The target is an antitoxin from Streptomyces, and the binder is an antibody Fv with a heavy chain (HC) and a light chain (LC).

Target sequence: MESIALEAARRGLAGVLDRTQLENTPVAVTRRGKAAVVLLPPGRYAEAAAARGEETEPEDGPHTVDDLRKELAAILRKVQFEGARVRLHRHGAPAAVVVSVTWFEHTEPPATA

Starting design: VH: QVQLVQSGAEVKKPGSSVKVSCKASGGSLSDDLISWVRQAPGQGLEWMGWIILFLDFTNYAQKFQGRVIITADESSNTAYMELNSLKSEDTAVYYCAKLPPPQPSSPSGSSYQRKVIWGQGTMVTVSS VL: DIVLTQTPLSLPVSLGDQASISCRSSQSTLDSKRKTYLHWYLQKPGQSPKLLIYKVSNRASGVPDRFSGSGSGTDFTLKISRVEAEDLGVYFCSQDNPSPFETFGAGTKLELK

This is the structural model for those sequences.
């Protein structure tokens, strides 16, 4: 799974979201080498949610990169400590769902070591 | 299980500073949210701020912005709250509270167990 | 800033009574785009607060089923179906917000008549 450090993600949120939206690649956002959250492309999120029987929709998140940057701390807090799943947008369309690492590991098979 | 042990009571003069410690035992602070809340005598709870150490995120209530500094030291497993320019109205019990990442309580993950662990409180008295 | 208004501020009861405590938020939580969560704490005399109910209606581990939470929008209620001596103390509602992040109500003291 691709990763990006939190500091770099903050500076390049547009590029990160373009990648999840257009390349269908999950991205781990890390701090000090440890994953903080996972950005799931919308299709990958839908598959994972279906596989675990998730019946509730993610919360709607910011629709612009500027708003996402301003709210990033609050979103990460909510995902990490409230179990929230937050839909992010790019170019007027869904680009990712932010999930906790715990949520992600609960629905993904272990990587082949 | 995990316990939060706070530093002892302090008596301070107006204009001085206080730094209250909150040490975790039986678990690490590195993944947790640590919140600081105070309670003036006979009054309710007032949120001061929080830190998520591993994200290097801190946030302060507007009332305390510029006077409060919240930090943590991973090596000593201890969080700190420093309040500067003390006034008599800062007389209160100061609590730290720990919020670990939630554990799923169902396969869907829509039912999370929320767990909050509080320190015992630290009385800070500001008197002339 | 969000204000949580609790009523009543003091609730005298006899053991075995039903009790109902109200919390009203100055800001609605019905916006499906931005969810906030309401929690309830009990602070017994001489003790630190303890979580009772999180996300409106979920009982924390070890909390008896005589406690229930309900509500939506701006209006939330904590009910105790049959008050026991161990239930005496001060009840606080708390709201997690995008910014500012935590707000507490002023408290409701549940005490014997």
């Amino acid at each position: 799974m691709e990763s990006i450090a939190l500091e770099a993600a903050r500076r390049g949120l547009a590029g990160v979201l373009d990648r999840t939206q257009l390349e269908n690649t999950p991205v781990a956002v890390t701090r000090r080498g440890k994953a903080a959250v996972v950005l799931l492309p919308p299709g990958r999120y839908a598959e994972a949610a279906a596989a675990r029987g998730e019946e509730t929709e993610p919360e709607d998140g910011p629709h612009t990169v500027d708003d996402l940057r301003k709210e990033l701390a609050a979103i990460l807090r909510k995902v990490q400590f409230e179990g929230a799943r937050v839909r992010l947008h790019r170019h007027g369309a869904p680009a990712a769902v932010v999930v906790s690492v715990t949520w992600f590991e609960h629905t993904e098979p272990p990587a082949t070591a | 299980q995990v316990q939060l042990v706070q530093s002892g009571a302090e008596v301070k003069k107006p204009g001085s500073s206080v730094k209250v410690s909150c040490k975790a035992s039986g678990g690490s602070l590195s993944d947790d949210l640590i919140s600081w809340v105070r309670q003036a005598p006979g009054q309710g709870l007032e949120w001061m701020g929080w830190i998520i150490l591993f994200l290097d995120f801190t946030n302060y209530a507007q009332k305390f912005q510029g006077r409060v500094i919240i930090t943590a030291d991973e090596s000593s497993n201890t969080a700190y709250m420093e309040l500067n320019s003390l006034k008599s109205e800062d007389t209160a019990v100061y609590y730290c509270a720990k919020l670990p990442p939630p554990q799923p309580s169902s396969p869907s993950g829509s039912s999370y167990q929320r767990k909050v662990i509080w320190g015992q409180g630290t009385m800070v008295t500001v008197s002339s | 800033d969000i204000v949580l208004t609790q009523t009543p501020l003091s609730l005298p009861v006899s053991l075995g009574d039903q009790a109902s405590i109200s919390c009203r938020s100055s800001q609605s939580t019905l916006d499906s785009k931005r969810k906030t969560y309401l929690h309830w704490y009990l602070q017994k005399p001489g003790q630190s607060p303890k979580l009772l109910i999180y996300k409106v209606s979920n009982r924390a581990s070890g909390v008896p089923d005589r406690f229930s939470g309900s509500g939506s929008g701006t209006d939330f209620t904590l009910k105790i179906s049959r008050v026991e001596a161990e239930d005496l103390g001060v009840y606080f509602c708390s709201q997690d917000n995008p910014s500012p992040f935590e707000t507490f109500g002023a408290g409701t003291k549940l005490e014997l008549k």

The site centres on the target helix bearing Arg77, Phe81 and Glu82, flanked by a basic stretch from Arg31 to Lys34 and an acidic loop around Asp60. Numbering is sequential along each chain, and residues without an HC or LC label belong to the target. Nothing here is measured; all structures and effects on binding are computed.

### Variant 1

HC Ser108 to Asn and LC Lys33 to Tyr replace residues that, respectively, form a backbone hydrogen bond with Arg52 and rest against Asp60. As modeled, the pair leaves binding about unchanged. LC Tyr33 spreads from Asp60 to Pro62 and hydrogen-bonds to Glu71, but the Arg52 bond and a salt bridge from HC Glu74 to Arg32 disappear. Gains and losses may cancel, and the starting design remains the current lead.

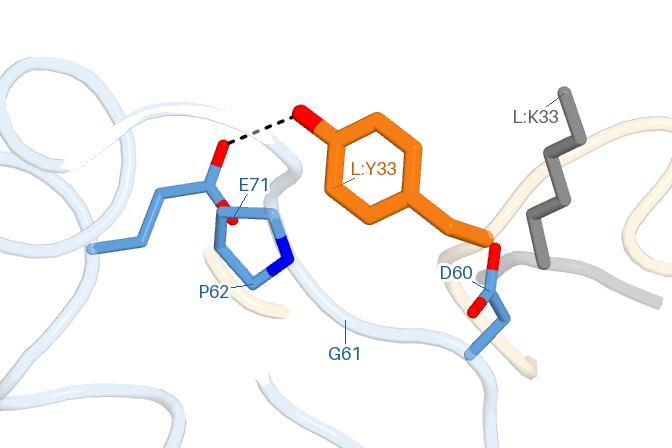
LC Lys33 (gray) to Tyr (orange), with target Asp60, Gly61, Pro62 and Glu71 in blue. Only one of the repeated predictions is pictured each time, with dashes for its possible hydrogen bonds; only those that persist from model to model count as bonds in the text.

### Variant 2

HC Tyr112 to Lys accompanies LC Tyr37 to Asn. The first tyrosine touches Gly83; the second hydrogen-bonds to Glu59 and lies against Lys78 and Glu82. Compared with the current lead, the variant produces far looser predicted binding. It cannot be placed reliably, so lost aromatic packing is only a possible cause.

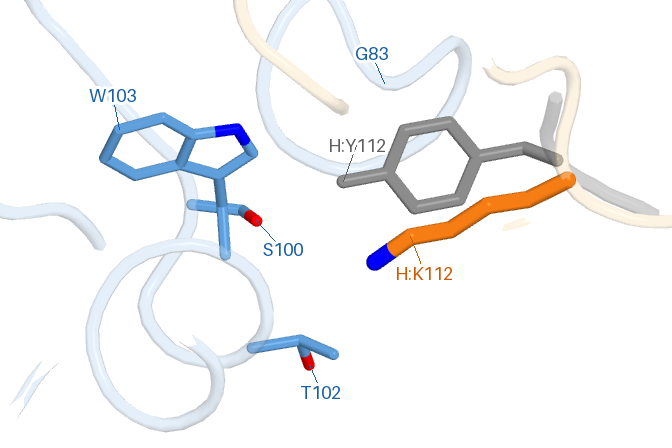
HC Tyr112 to Lys, overlaid on the earlier pose, near Gly83, Thr102 and Trp103.

### Variant 3

Consider HC Gly109 to Phe and LC Pro98 to Ile, at positions that graze Arg52 and Ala74, respectively. Predicted affinity is sharply lowered. No dependable binding arrangement emerges, perhaps because glycine and proline shape their loops in ways the bulkier replacements cannot.

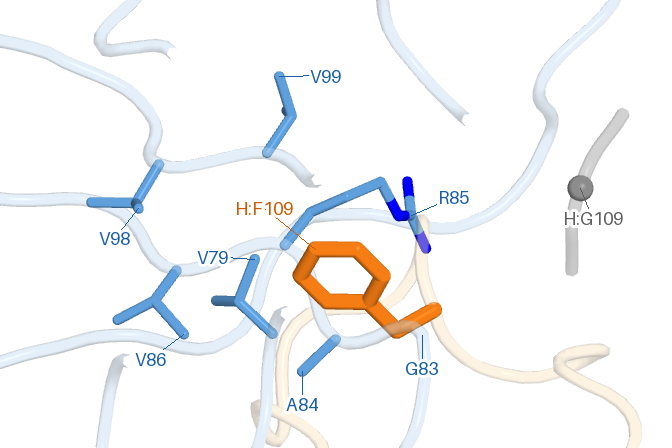
HC Gly109 to Phe, overlaid on the earlier pose, near Val79, Gly83, Arg85 and Val98.

### Variant 4

HC Pro100 to Phe alters a residue that skims Phe81, and HC Gln103 to Arg one without persistent target contact. The pair is favorable for predicted binding and becomes the current lead.

Neither new side chain gains a contact, so the benefit may come indirectly through loop shape. HC Pro104 now meets His106, HC Tyr112 shifts from Gly83 to Trp103, and LC Ser32 forms a backbone hydrogen bond with Gly61. Salt bridges from HC Glu74 to Arg32 and LC Asp96 to Arg77 are lost.

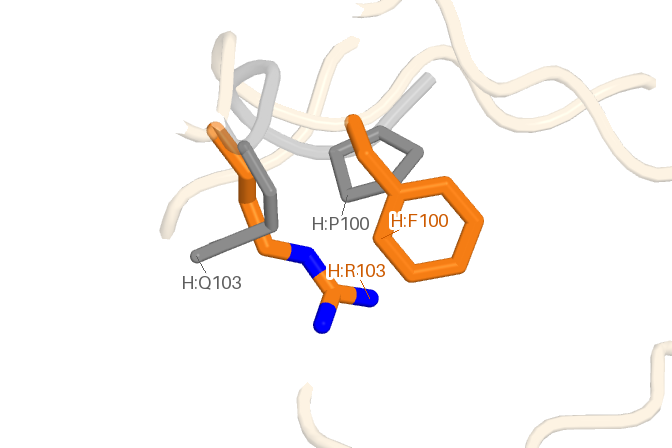
HC Pro100 to Phe and HC Gln103 to Arg, with no target residue near enough to draw.

### Variant 5

HC Phe54 to Leu changes a ring lying against Lys34 and Ala36, while HC Asp56 to Lys reverses a charge paired with Arg31. After these replacements, the binder shows a predicted loss in affinity. HC Leu54 keeps both neighbors and adds a backbone hydrogen bond to Arg31, but HC Lys56 brings positive charge near Arg32. Repulsion may contribute, as may lost LC contacts with Gly61, His63 and Glu71.

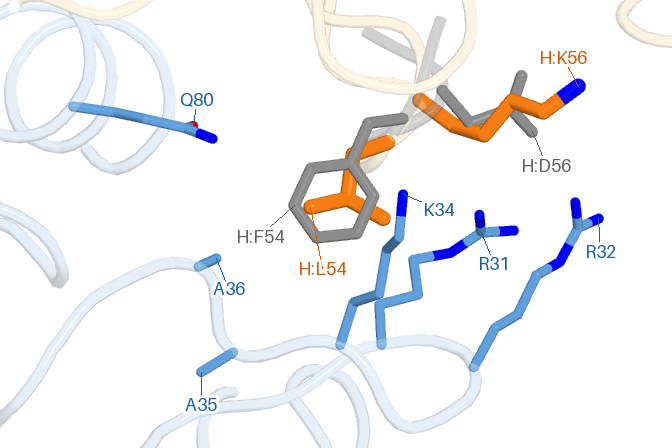
HC Phe54 to Leu and HC Asp56 to Lys, beside Arg31, Arg32, Lys34 and Ala36.

### Variant 6

HC Ser110 to Gly is combined with LC Asp96 to Thr. The serine brushes Arg52 and Glu54, and the aspartate sits near Glu82. In the model, the combination appears to enhance binding, and both replacements are carried forward. HC Gly110 only grazes Glu54, whereas LC Thr96 hydrogen-bonds to Glu82. Exchanging a repelling carboxylate for a hydroxyl donor is the likelier explanation, although it is not tested alone.

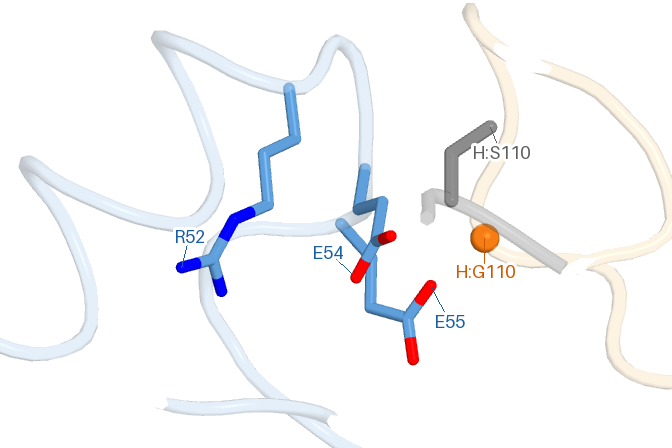
HC Ser110 to Gly, near Arg52, Glu54 and Glu55.

### Variant 7

HC Pro101 to Ile removes a proline resting on Phe81, and HC Gly109 to Pro introduces one at the fringe of Arg52 and Glu54. Against the current lead, computed binding is far looser. The resulting complex is too uncertain to assign contacts; moving proline's backbone restraint may distort this third HC loop.

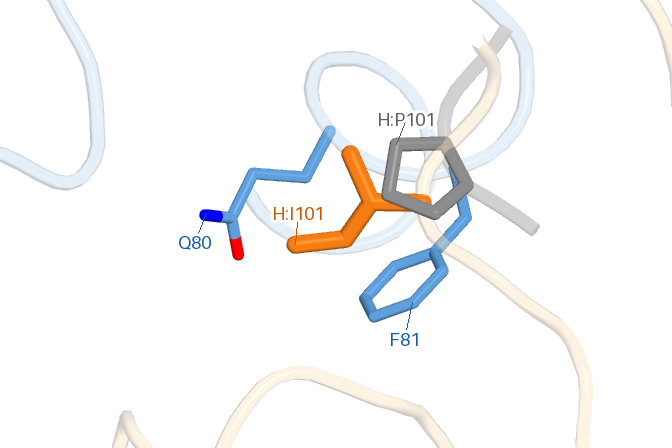
HC Pro101 to Ile, beside Gln80 and Phe81.

### Variant 8

Consider HC Phe54 to Ile with LC Pro100 to Glu. The phenylalanine contacts Arg31, Lys34 and Ala36, while the proline has no stable target partner. Expected affinity is lowered. Of those neighbors, HC Ile54 retains only Lys34, and LC Glu100 scarcely reaches Arg77. New contacts from HC Ser30 to Lys34 and HC Leu55 to Leu76 apparently fail to offset the reduced packing, and LC Lys35 also leaves Asp60.

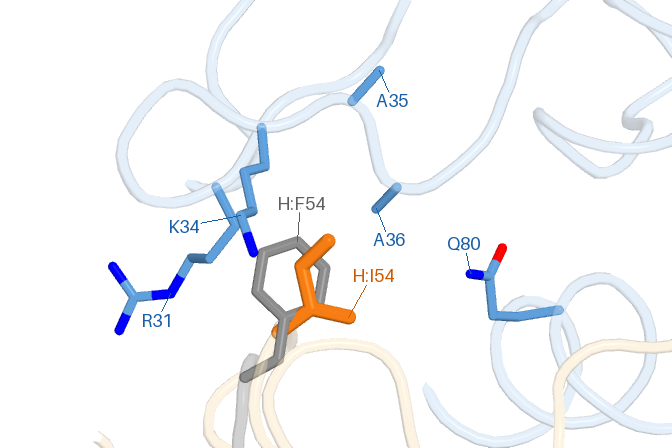
HC Phe54 to Ile, beside Arg31, Lys34 and Ala36.

### Variant 9

HC Phe54 to Ile, at the same Arg31, Lys34 and Ala36 surface, is paired with HC Phe57 to Asp, replacing a ring against Leu6, Leu72, Ala73 and Leu76. The pair is unfavorable for predicted binding. HC Ile54 holds Lys34 and Ala36, but HC Asp57 keeps only a glancing contact with Ala73. A short, charged side chain probably suits this nonpolar patch poorly.

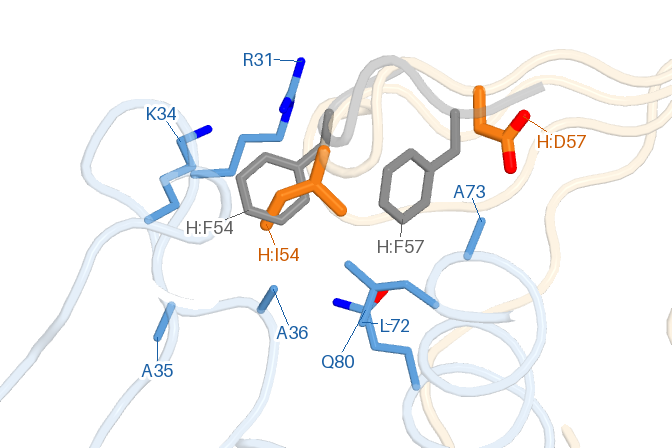
HC Phe54 to Ile and HC Phe57 to Asp, with Lys34, Ala36, Leu72 and Ala73.

### Variant 10

HC Pro102 to His replaces a residue against Gln80 and Phe81, and HC Gly110 to Tyr one that just reaches Glu54. After these replacements, the binder shows a predicted gain in affinity and becomes the current lead.

HC His102 hydrogen-bonds to Ser100, makes backbone hydrogen bonds with Gln80 and Thr102, and touches Trp103. HC Tyr110 lies against Arg52, Glu54 and His106, with a backbone hydrogen bond to Glu54. HC Tyr112 moves from Trp103 to Phe81 and Glu82. Both new polar rings plausibly fill underused surface, outweighing the lost salt bridge between HC Asp56 and Arg31.

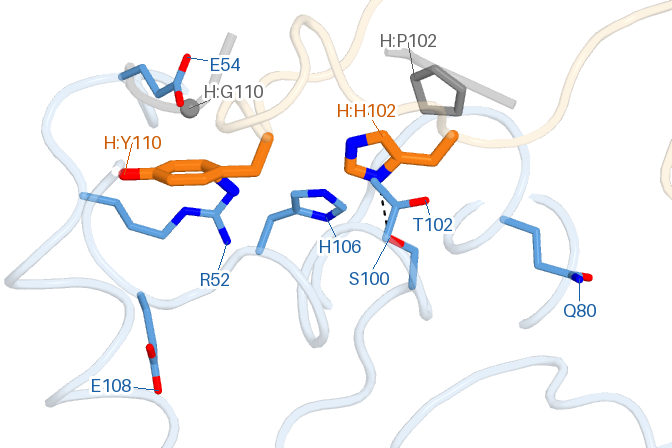
HC Pro102 to His and HC Gly110 to Tyr, among Arg52, Glu54, Gln80, Ser100, Thr102 and His106.

### Variant 11

HC Pro104 to Ala accompanies LC Tyr37 to Phe. The proline touches Thr102, and the tyrosine hydrogen-bonds to Asp60 while resting on Glu82. As modeled, the pair appears to impair binding. HC Ala104 contacts His106 instead, and LC Phe37 keeps Glu82 but lacks the hydroxyl for Asp60. Either the missing bond or a more flexible HC loop could be responsible.

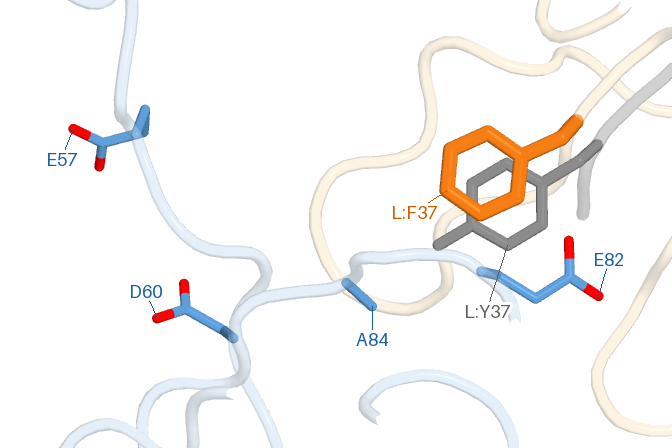
LC Tyr37 to Phe, near Glu57, Asp60 and Glu82.

### Variant 12

HC Leu33 to Val shortens a side chain against Arg77 and Phe81, and LC Tyr37 to Gln replaces the partner of Asp60 and Glu82. Compared with the current lead, this produces much looser predicted binding. No trustworthy placement results, but weakened packing by both chains on the central helix is a reasonable inference.

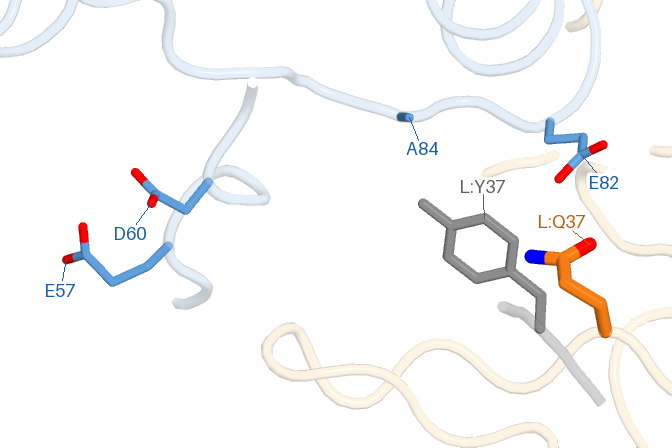
LC Tyr37 to Gln, near Glu57, Asp60 and Glu82.

### Variant 13

Consider HC Phe54 to Glu, where the ring meets Lys34 and Ala36, together with HC Leu99 to Ile, where the leucine meets Phe81. Predicted affinity is greatly lowered. HC Glu54 touches only Lys34, without a salt bridge. HC Ile99 still meets Phe81, but HC His102 trades its packing at Ser100 and Thr102 for Phe81 and Glu82, and HC Tyr110 leaves His106. Both the missing ring and a shifted loop may contribute.

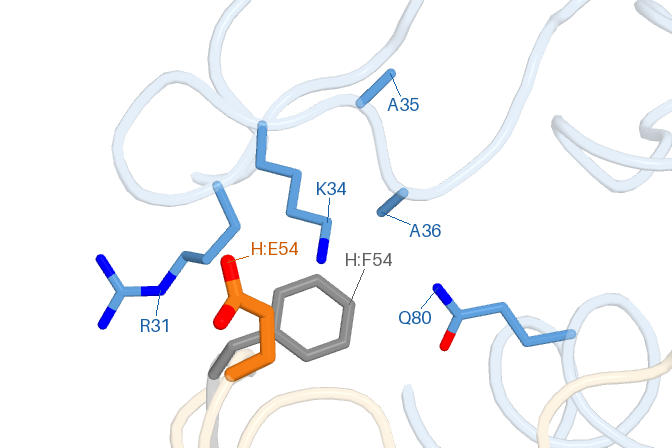
HC Phe54 to Glu, beside Arg31, Lys34 and Ala36.

### Variant 14

HC Asp56 to Glu lengthens a residue now only skimming Arg31, and HC Arg114 to Lys alters a salt-bridge partner of Glu82. The pair is unfavorable for predicted binding. HC Glu56 forms salt bridges with Arg31 and Arg32, and HC Lys114 keeps the bridge to Glu82, so the contacts do not explain the decline.

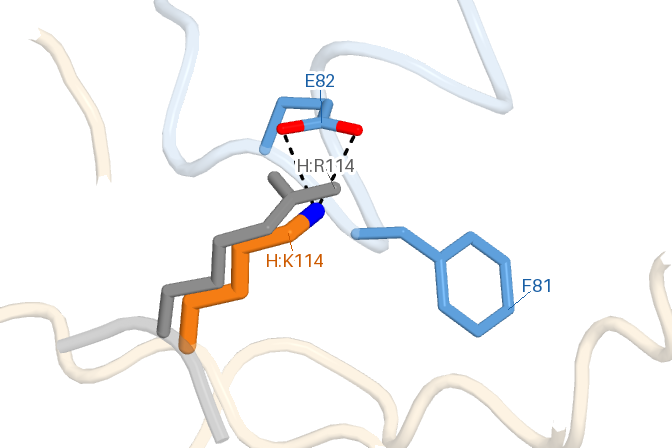
HC Arg114 to Lys, beside Phe81 and Glu82.

### Final design

Variant 10 is the best overall. It carries HC Pro100 to Phe, HC Pro102 to His, HC Gln103 to Arg, HC Ser110 to Tyr (by way of Gly) and LC Asp96 to Thr. It is predicted to bind far better than the starting design, with moderate confidence in the modeled interface.

Final sequence: VH: QVQLVQSGAEVKKPGSSVKVSCKASGGSLSDDLISWVRQAPGQGLEWMGWIILFLDFTNYAQKFQGRVIITADESSNTAYMELNSLKSEDTAVYYCAKLFPHRPSSPSGYSYQRKVIWGQGTMVTVSS VL: DIVLTQTPLSLPVSLGDQASISCRSSQSTLDSKRKTYLHWYLQKPGQSPKLLIYKVSNRASGVPDRFSGSGSGTDFTLKISRVEAEDLGVYFCSQTNPSPFETFGAGTKLELK

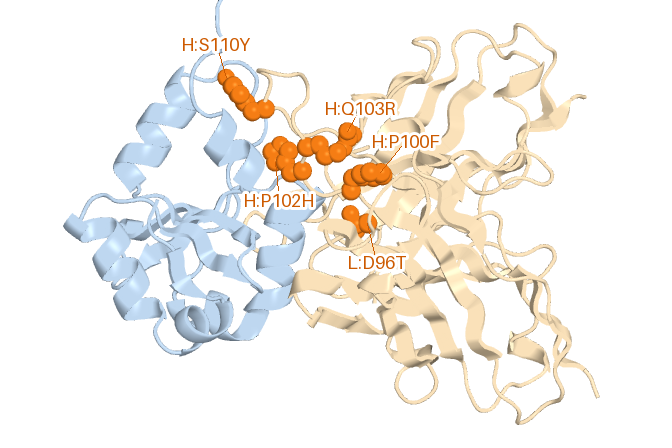
The final complex, with the target pale blue, the binder pale orange and side chains that differ from the start as orange spheres.

### What the predictions favor

Because replacements come in pairs, preferences at single positions are inferred. The predictions favor a nonpolar cover over Arg77 and Phe81, supplied by HC Leu33, HC Trp50, HC Ile52, HC Leu99 and HC Pro101. Beside it, aromatic rings suit HC position 54, against Lys34 and Ala36, and HC position 57, against Ala73 and Leu76.

Around Glu82, the favored set is the positive HC Arg114, the neutral donor LC Thr96 and the ring of LC Tyr37, whose hydroxyl reaches Asp60. Polar rings at HC positions 102, 110 and 112 extend the interface by combining packing with hydrogen bonds.

The predictions argue against smaller or charged substitutes for the interface aromatics, negative charge beside Glu82, positive charge beside Arg32, and bulky or rigid replacements for HC Gly109. Additional salt bridges at the edge of the site do not ensure better predicted binding.